User: The target is the metal-sulfur cluster assembly factor from Niveibacterium.

Target sequence: MTSPTPPDSAAILDALSEVADPELGVGIVPLGLIYEARAEGATLHITLTLTSPTCPLGDVLIADVEDALTAHFPDYMSEVTLTFDPPWTPERMSPAARAAMS

Starting minibinder: SRSLRRYAFLFIKLMKSSLRRLKRRDPENAEKIERLLRRLDELEEEEEVSEEMIDRIISVYYEMERLFPDTKEMESVNRFYAYFLEEVRR

Predicted complex (target, then binder):
Amino acid sequence: MTSPTPPDSAAILDALSEVADPELGVGIVPLGLIYEARAEGATLHITLTLTSPTCPLGDVLIADVEDALTAHFPDYMSEVTLTFDPPWTPERMSPAARAAMS
Amino acid sequence: SRSLRRYAFLFIKLMKSSLRRLKRRDPENAEKIERLLRRLDELEEEEEVSEEMIDRIISVYYEMERLFPDTKEMESVNRFYAYFLEEVRR
């Protein structure tokens, strides 16, 4: 049985607001690590990047994102994709995240 | 080392997350998964990384690998295991 009302992108991003980069300890939303977040049918599609292309922390981040989505949207499956195209740059950070890192 | 402790904690976290996902899809192994989760909970409470703790972490990994081969969850766990071993050997 599918959820009667799929979450919009804002609801998905709100659910992910508590997820932090395991290396930096800073939230992935203010870091600008989420390139896309949308619902399609019964599946949530999230496209992520990393501040650097280190492989072992990517698996931890993906697991954290999937856990957050399951907690907030238990009736949905998730598809989390890691990409480095375009590469992340510090210009994607919110002003608050940049201030917290300096 | 602080790096080893950090990797041990992250590996435990990844294994627990993977086990919860597997449990949702594999009710026949739920009891075995719960026992593995309890072992990982105990390991998370350790304040210092000892050789015994490392051996127990690796034991959980090998049991997961035997029970859940060829799963997406184990692909992630297998990749991290390689990095964890590198940290152990430093």

All structures, and all verdicts on whether an edit helps binding, are computed rather than measured. What happens if binder Arg6 goes to Ile and Tyr83 to His?

Model: The pair is predicted to be harmful. In helix 1, Arg6 hydrogen-bonds to the backbone of target Pro22, which an isoleucine side chain cannot do. In helix 4, His83 rests against target Pro56 as tyrosine does. The lost bond may matter here, but neither edit is isolated.

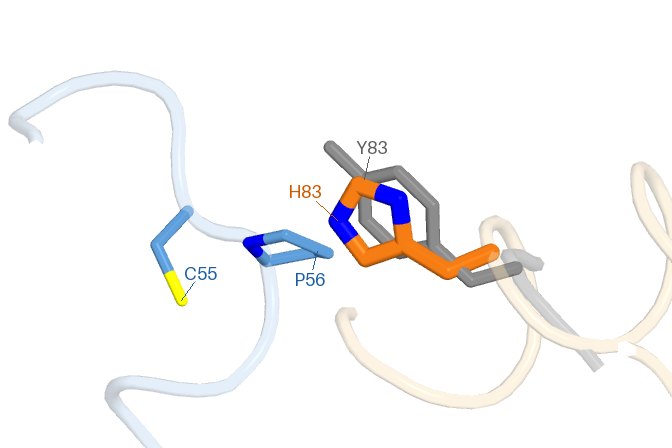
Tyr83 to His near target Cys55 and Pro56, with the old side chain gray, the new one orange and target residues blue. Each close-up shows one of several predicted models, with close polar atoms joined by dashes; a bond that most other predictions lack is treated as absent in the text.

User: What about Arg6 to Ile with Arg56 to Gln?

Model: This variant scores far below the parent, still the starting design. The model cannot place it reliably on the target. Binder Arg56, in helix 3, has no lasting target contact to lose, so the contacts leave the size of the drop unexplained.

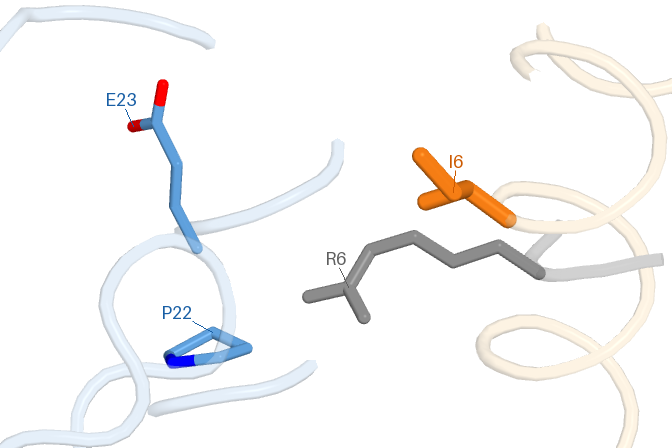
Arg6 to Ile beside target Pro22 and Glu23.

User: And Lys13 to Arg with Phe80 to Leu?

Model: These edits are predicted to be helpful, and the variant becomes the parent. Arg13 in helix 1 preserves the salt bridge to target Asp64. In helix 4, Phe80 lies against target Val60, whereas the smaller leucine only grazes that area. Binder Arg6, Tyr7 and Leu14 gain packing on target Glu23, Pro56 and Val60, respectively, so helix 1 may settle closer.

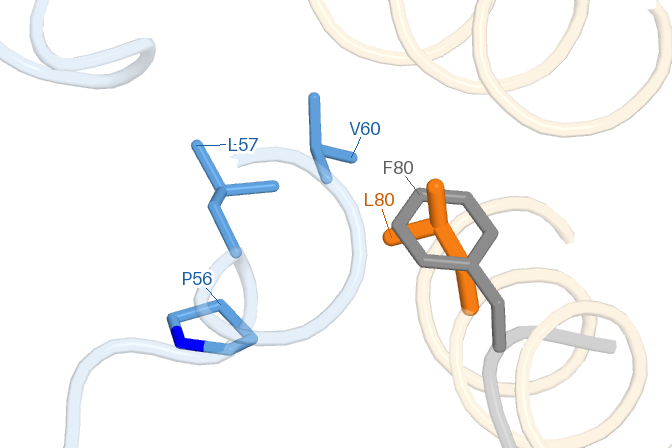
Phe80 to Leu near target Pro56, Leu57 and Val60.

User: How do Arg13 to Met and Tyr83 to Ala fare?

Model: The variant is much less likely to bind, by the model, and has no dependable docked arrangement. Methionine lacks the charge to pair with target Asp64, and alanine has no ring to cover target Pro56. Either loss could be responsible.

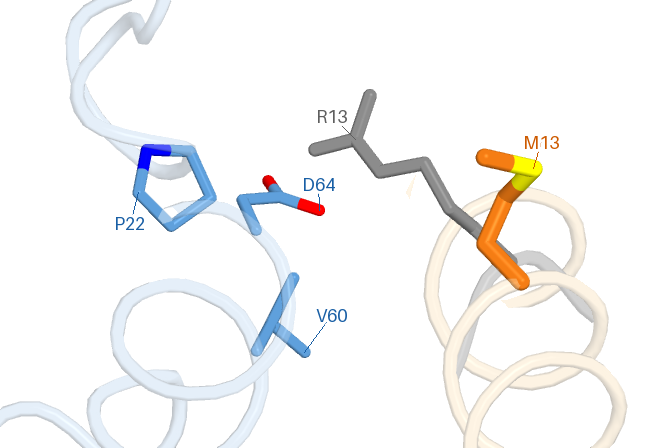
Arg13 to Met near target Pro22, Val60 and Asp64.

User: What of Tyr7 to Ala, Leu10 to Val and Leu14 to Phe, all in helix 1?

Model: They are predicted to be strongly deleterious. Ala7 gives up tyrosine's packing against target Pro56 and Leu57. Val10 keeps target Leu57 and Val60 but loses Pro22, while Phe14 adds target Ala63 to Asp59 and Val60. Binder Arg20 also loses its salt bridge to target Asp67. The new packing, including some from binder Leu80 and Tyr83, apparently cannot compensate.

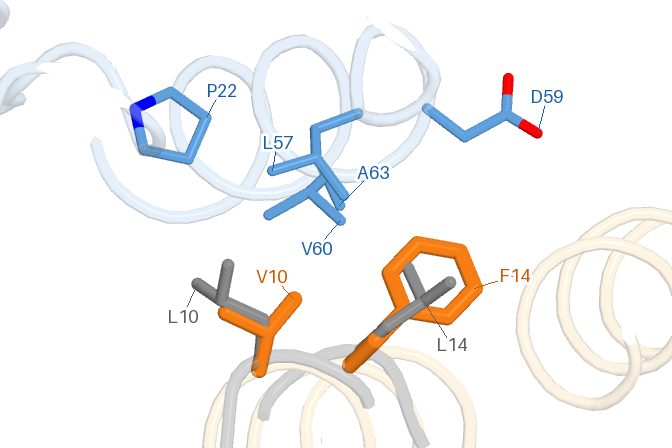
Leu14 to Phe and Leu10 to Val among target Pro22, Leu57, Asp59, Val60 and Ala63.

User: What about Ser18 to His, Arg25 to Gln and Tyr83 to His?

Model: This variant scores above the parent and replaces it. Positions 18 and 25 in helix 1 make no persistent target contact before or after. His83 keeps a ring against target Pro56, and binder Leu14 slips off target Val60. These contacts do not explain the gain.

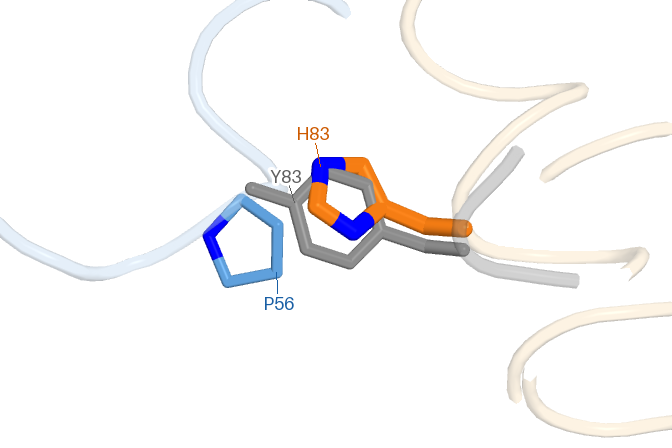
Tyr83 to His beside target Pro56.

User: And Arg13 to Tyr, Ser17 to Tyr and His83 to Phe?

Model: Together they are predicted to be very harmful, leaving the binder's placement uncertain. In the parent, Arg13 pairs with target Asp64, Ser17 hydrogen-bonds to target Asp67, and His83 meets target Pro56. As in the Met13 variant, the positive charge facing Asp64 disappears, a plausible shared cause.

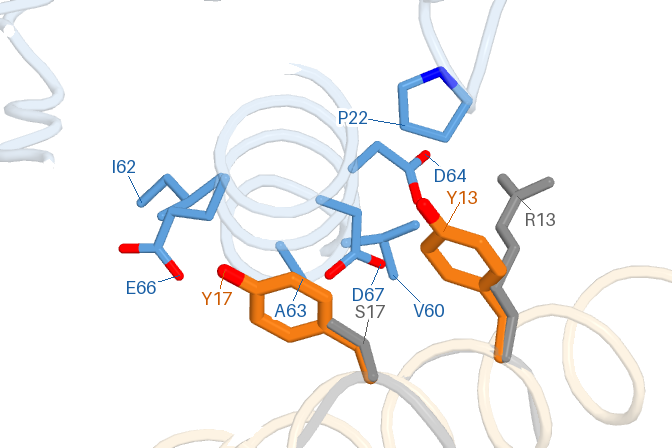
Arg13 to Tyr and Ser17 to Tyr near target Ala63, Asp64, Glu66 and Asp67, with the variant overlaid on the parent's pose.

User: What comes of Arg6 to Tyr, Tyr7 to Phe and Leu10 to Gly?

Model: The result scores far below the parent. Tyr6 loses arginine's hydrogen bonds to the target backbone at Pro22 and Glu23. The ring at position 7 shifts from target Leu57 to Pro56, and Gly10, lacking a side chain, hardly reaches target Leu57 and Val60. Binder Arg20 and Ser76 also lose their bonds to target Asp67 and Asp59, suggesting a wider disturbance.

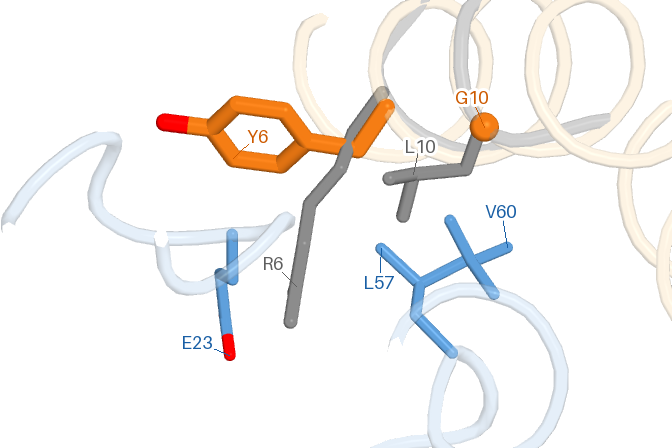
Arg6 to Tyr and Leu10 to Gly near target Glu23, Leu57 and Val60, with the parent overlaid on the new pose.

User: How about Arg21 to Gly with Ser76 to Ala?

Model: By the model, binding becomes much less likely. Gly21 loses the salt bridge to target Glu66 and may loosen helix 1. Ala76 in helix 4 still touches target Asp59 but has no hydroxyl to hydrogen-bond with it. Both edits deprive an acidic group of a partner.

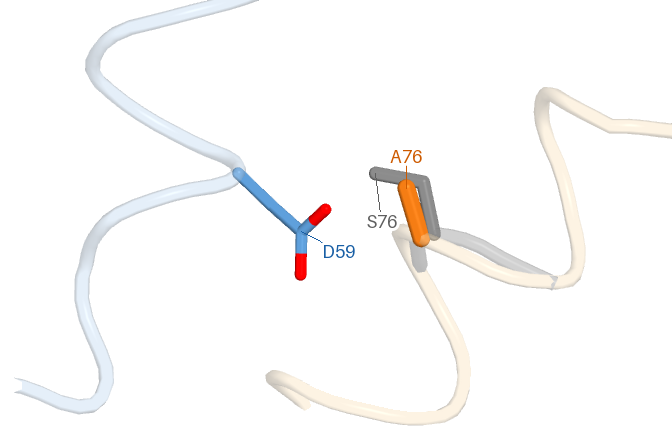
Ser76 to Ala beside target Asp59.

User: What does Glu52 to Arg do alone?

Model: It is predicted to be neutral, and the parent stays. Neither side chain engages the target from this helix 3 position, which probably explains why reversing the charge is tolerated.

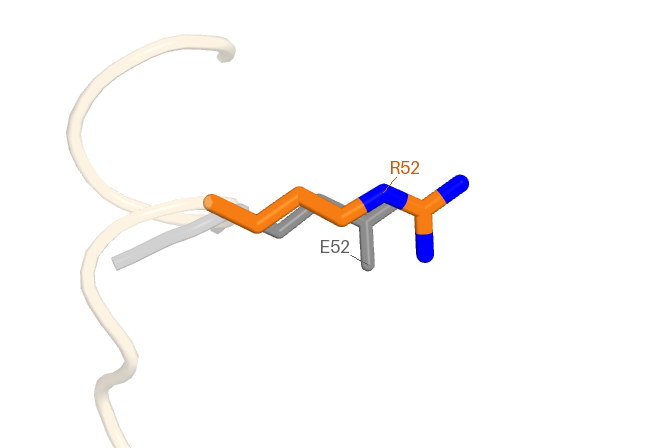
Glu52 to Arg, with no target residue close enough to draw.

User: And Leu14 to Ile, Ser76 to Gly and Arg79 to Gln?

Model: That combination is predicted to be severely deleterious, and no convincing complex emerges. All three original residues converge on target Asp59: Leu14 through packing, Ser76 through a hydrogen bond and Arg79 through a salt bridge. The edits may dismantle an anchor shared by helices 1 and 4.

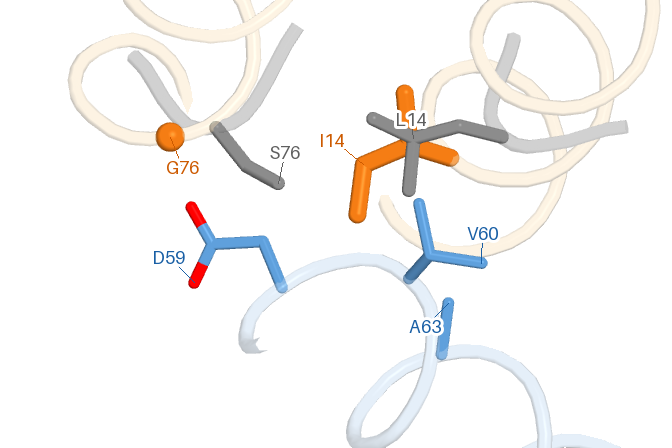
Leu14 to Ile and Ser76 to Gly near target Asp59, Val60 and Ala63.

User: What about Ser17 to His?

Model: This edit is predicted to be beneficial and is carried forward. From helix 1, serine hydrogen-bonds only to target Asp67. Histidine bonds to both Glu66 and Asp67 and lies against them and Ala63. The gain belongs to this edit alone, probably because the polar ring adds reach and packing while still suiting an acidic surface.

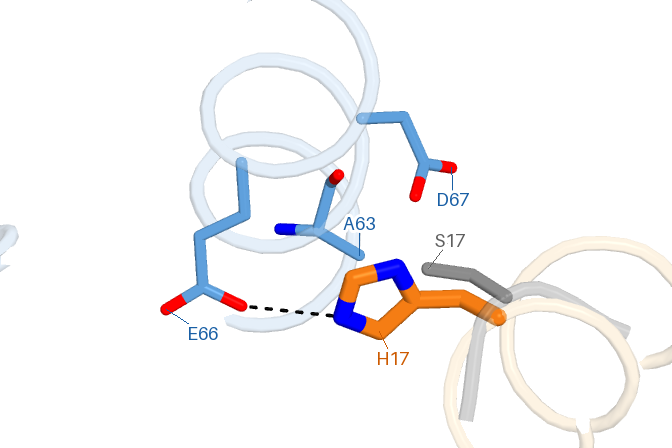
Ser17 to His beside target Ala63, Glu66 and Asp67.

User: How do Arg6 to Ile and Leu10 to Gly fare together?

Model: The variant scores above the parent and takes its place. Ile6 trades a backbone hydrogen bond to target Glu23 for packing against that residue. Gly10 gives up leucine's packing on target Pro22, Leu57 and Val60, only brushing the last, while binder Tyr7 gains target Pro56. Removing bulk may let the helix reseat. Both edits also appear in lower-scoring variants, so their value may depend on the surrounding sequence.

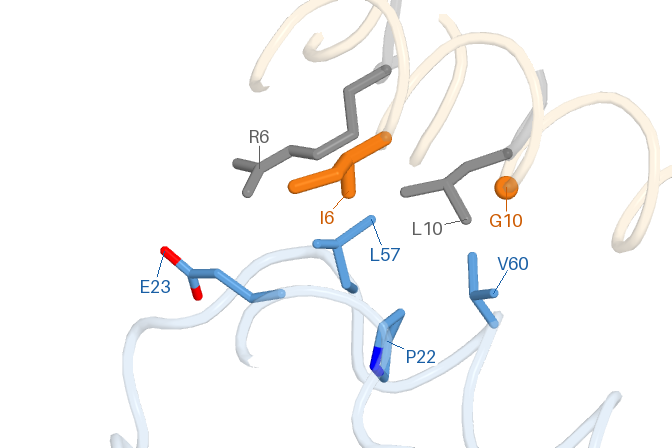
Arg6 to Ile and Leu10 to Gly near target Pro22, Glu23, Leu57 and Val60.

User: What of Ser76 to Ala with Leu80 to Lys?

Model: They are predicted to be very harmful. Where leucine only skims the surface, Lys80 forms a salt bridge with target Asp59 and a hydrogen bond to the backbone of target Pro56. However, binder positions 76 and 79 lose their bonds to Asp59, while Leu14 and His83 come off target Val60 and Pro56. Lysine may displace better partners, though Ala76 is also suspect, having now appeared in two steep drops.

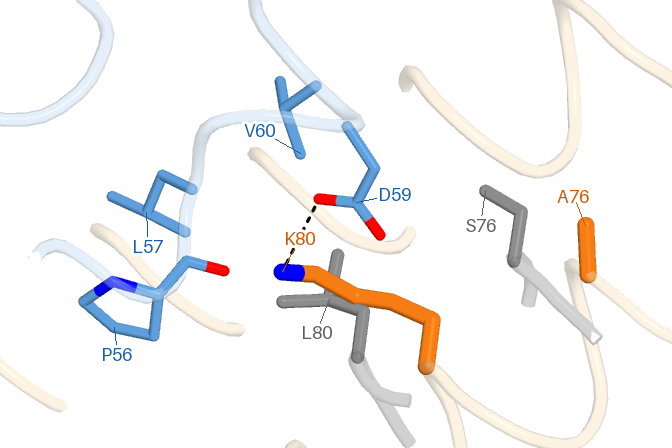
Leu80 to Lys and Ser76 to Ala near target Pro56, Leu57, Asp59 and Val60.

User: And Arg13 to Glu with Arg21 to His?

Model: The model makes this variant far less likely to bind. Glu13 loses the salt bridge to target Asp64 and brings a like charge near it. Binder position 21 has no stable target contact in this parent or the variant, so the charge reversal is the likelier cause.

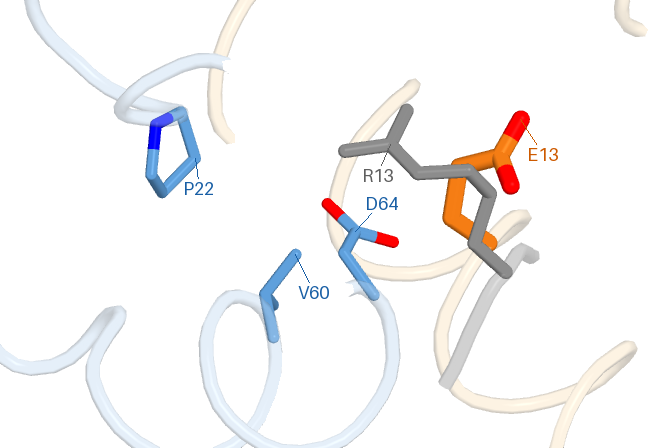
Arg13 to Glu near target Pro22, Val60 and Asp64.

User: What does Arg90 to Gln do?

Model: It is predicted to be harmless, but is not kept. This residue sits in a loop at the binder's end and holds no target contact in either form.

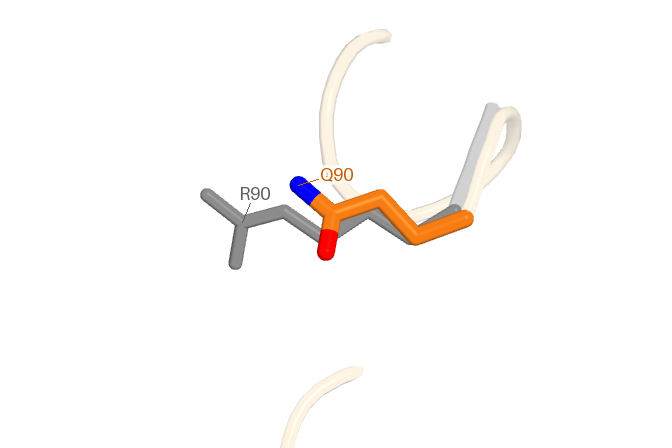
Arg90 to Gln, with no target residue within drawing range.

User: How about Tyr7 to Glu and His17 to Tyr?

Model: This pair scores far below the parent. Glu7 scarcely meets target Pro56 and Leu57, a nonpolar patch that probably suits a ring better than a charge. Tyr17 retains target Ala63 and Glu66 but loses histidine's packing and hydrogen bond with Asp67. Both may contribute.

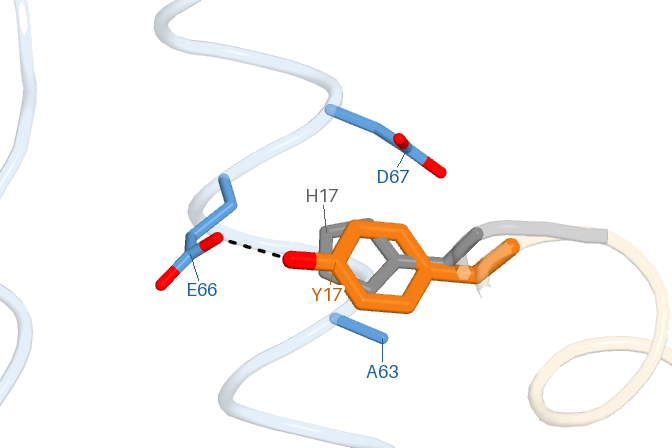
His17 to Tyr beside target Ala63, Glu66 and Asp67.

User: And Leu85 to Met?

Model: It scores about level with the parent, which is retained. The swap preserves nonpolar character at a helix 4 position where neither residue engages the target.

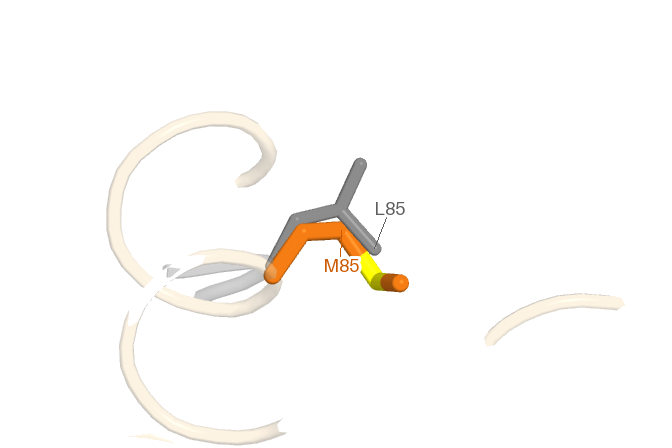
Leu85 to Met, with no target residue near enough to show.

User: Which design is best overall?

Model: The best combines Arg6 to Ile, Leu10 to Gly, Lys13 to Arg, Ser17 to His, Ser18 to His, Arg25 to Gln, Phe80 to Leu and Tyr83 to His. It scores far above the start, with a confidently predicted interface.

Final sequence: SRSLRIYAFGFIRLMKHHLRRLKRQDPENAEKIERLLRRLDELEEEEEVSEEMIDRIISVYYEMERLFPDTKEMESVNRLYAHFLEEVRR

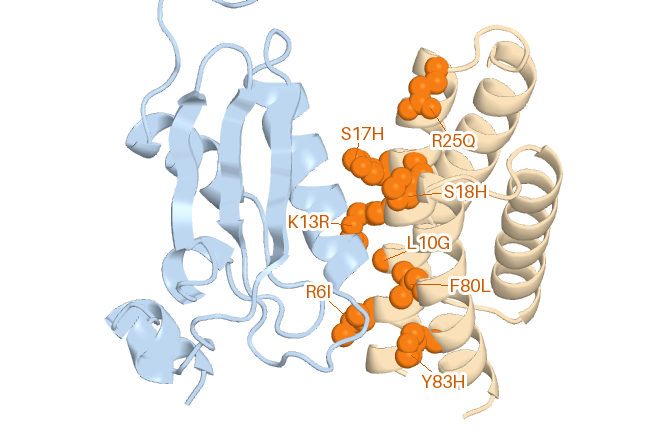
The whole final complex, with the target pale blue, the binder pale orange and side chains that differ from the start as orange spheres.

User: What does this target want from a binder?

Model: The predictions favor positive charges and hydrogen-bond donors facing the target's acidic helix: binder Ser76 and Arg79 for Asp59, Arg13 for Asp64, His17 for Glu66 and Asp67, and Arg20 for Asp67. They also favor nonpolar packing, with binder Tyr7 over target Pro56 and Leu57, a ring such as His83 against Pro56, and Leu14 on Asp59 and Val60. At target Glu23, binder Arg2 bonds to the backbone and Ile6 packs, though isoleucine is favored only alongside Gly10 in the later parent.

The predictions disfavor variants that remove the positive charge at binder position 13, the hydroxyl at 76 or the ring at 7, even when new contacts appear. Those losses all come with other edits, and only His17 has its benefit isolated. The single edits away from the interface, at 52, 85 and 90, leave predicted binding about the same.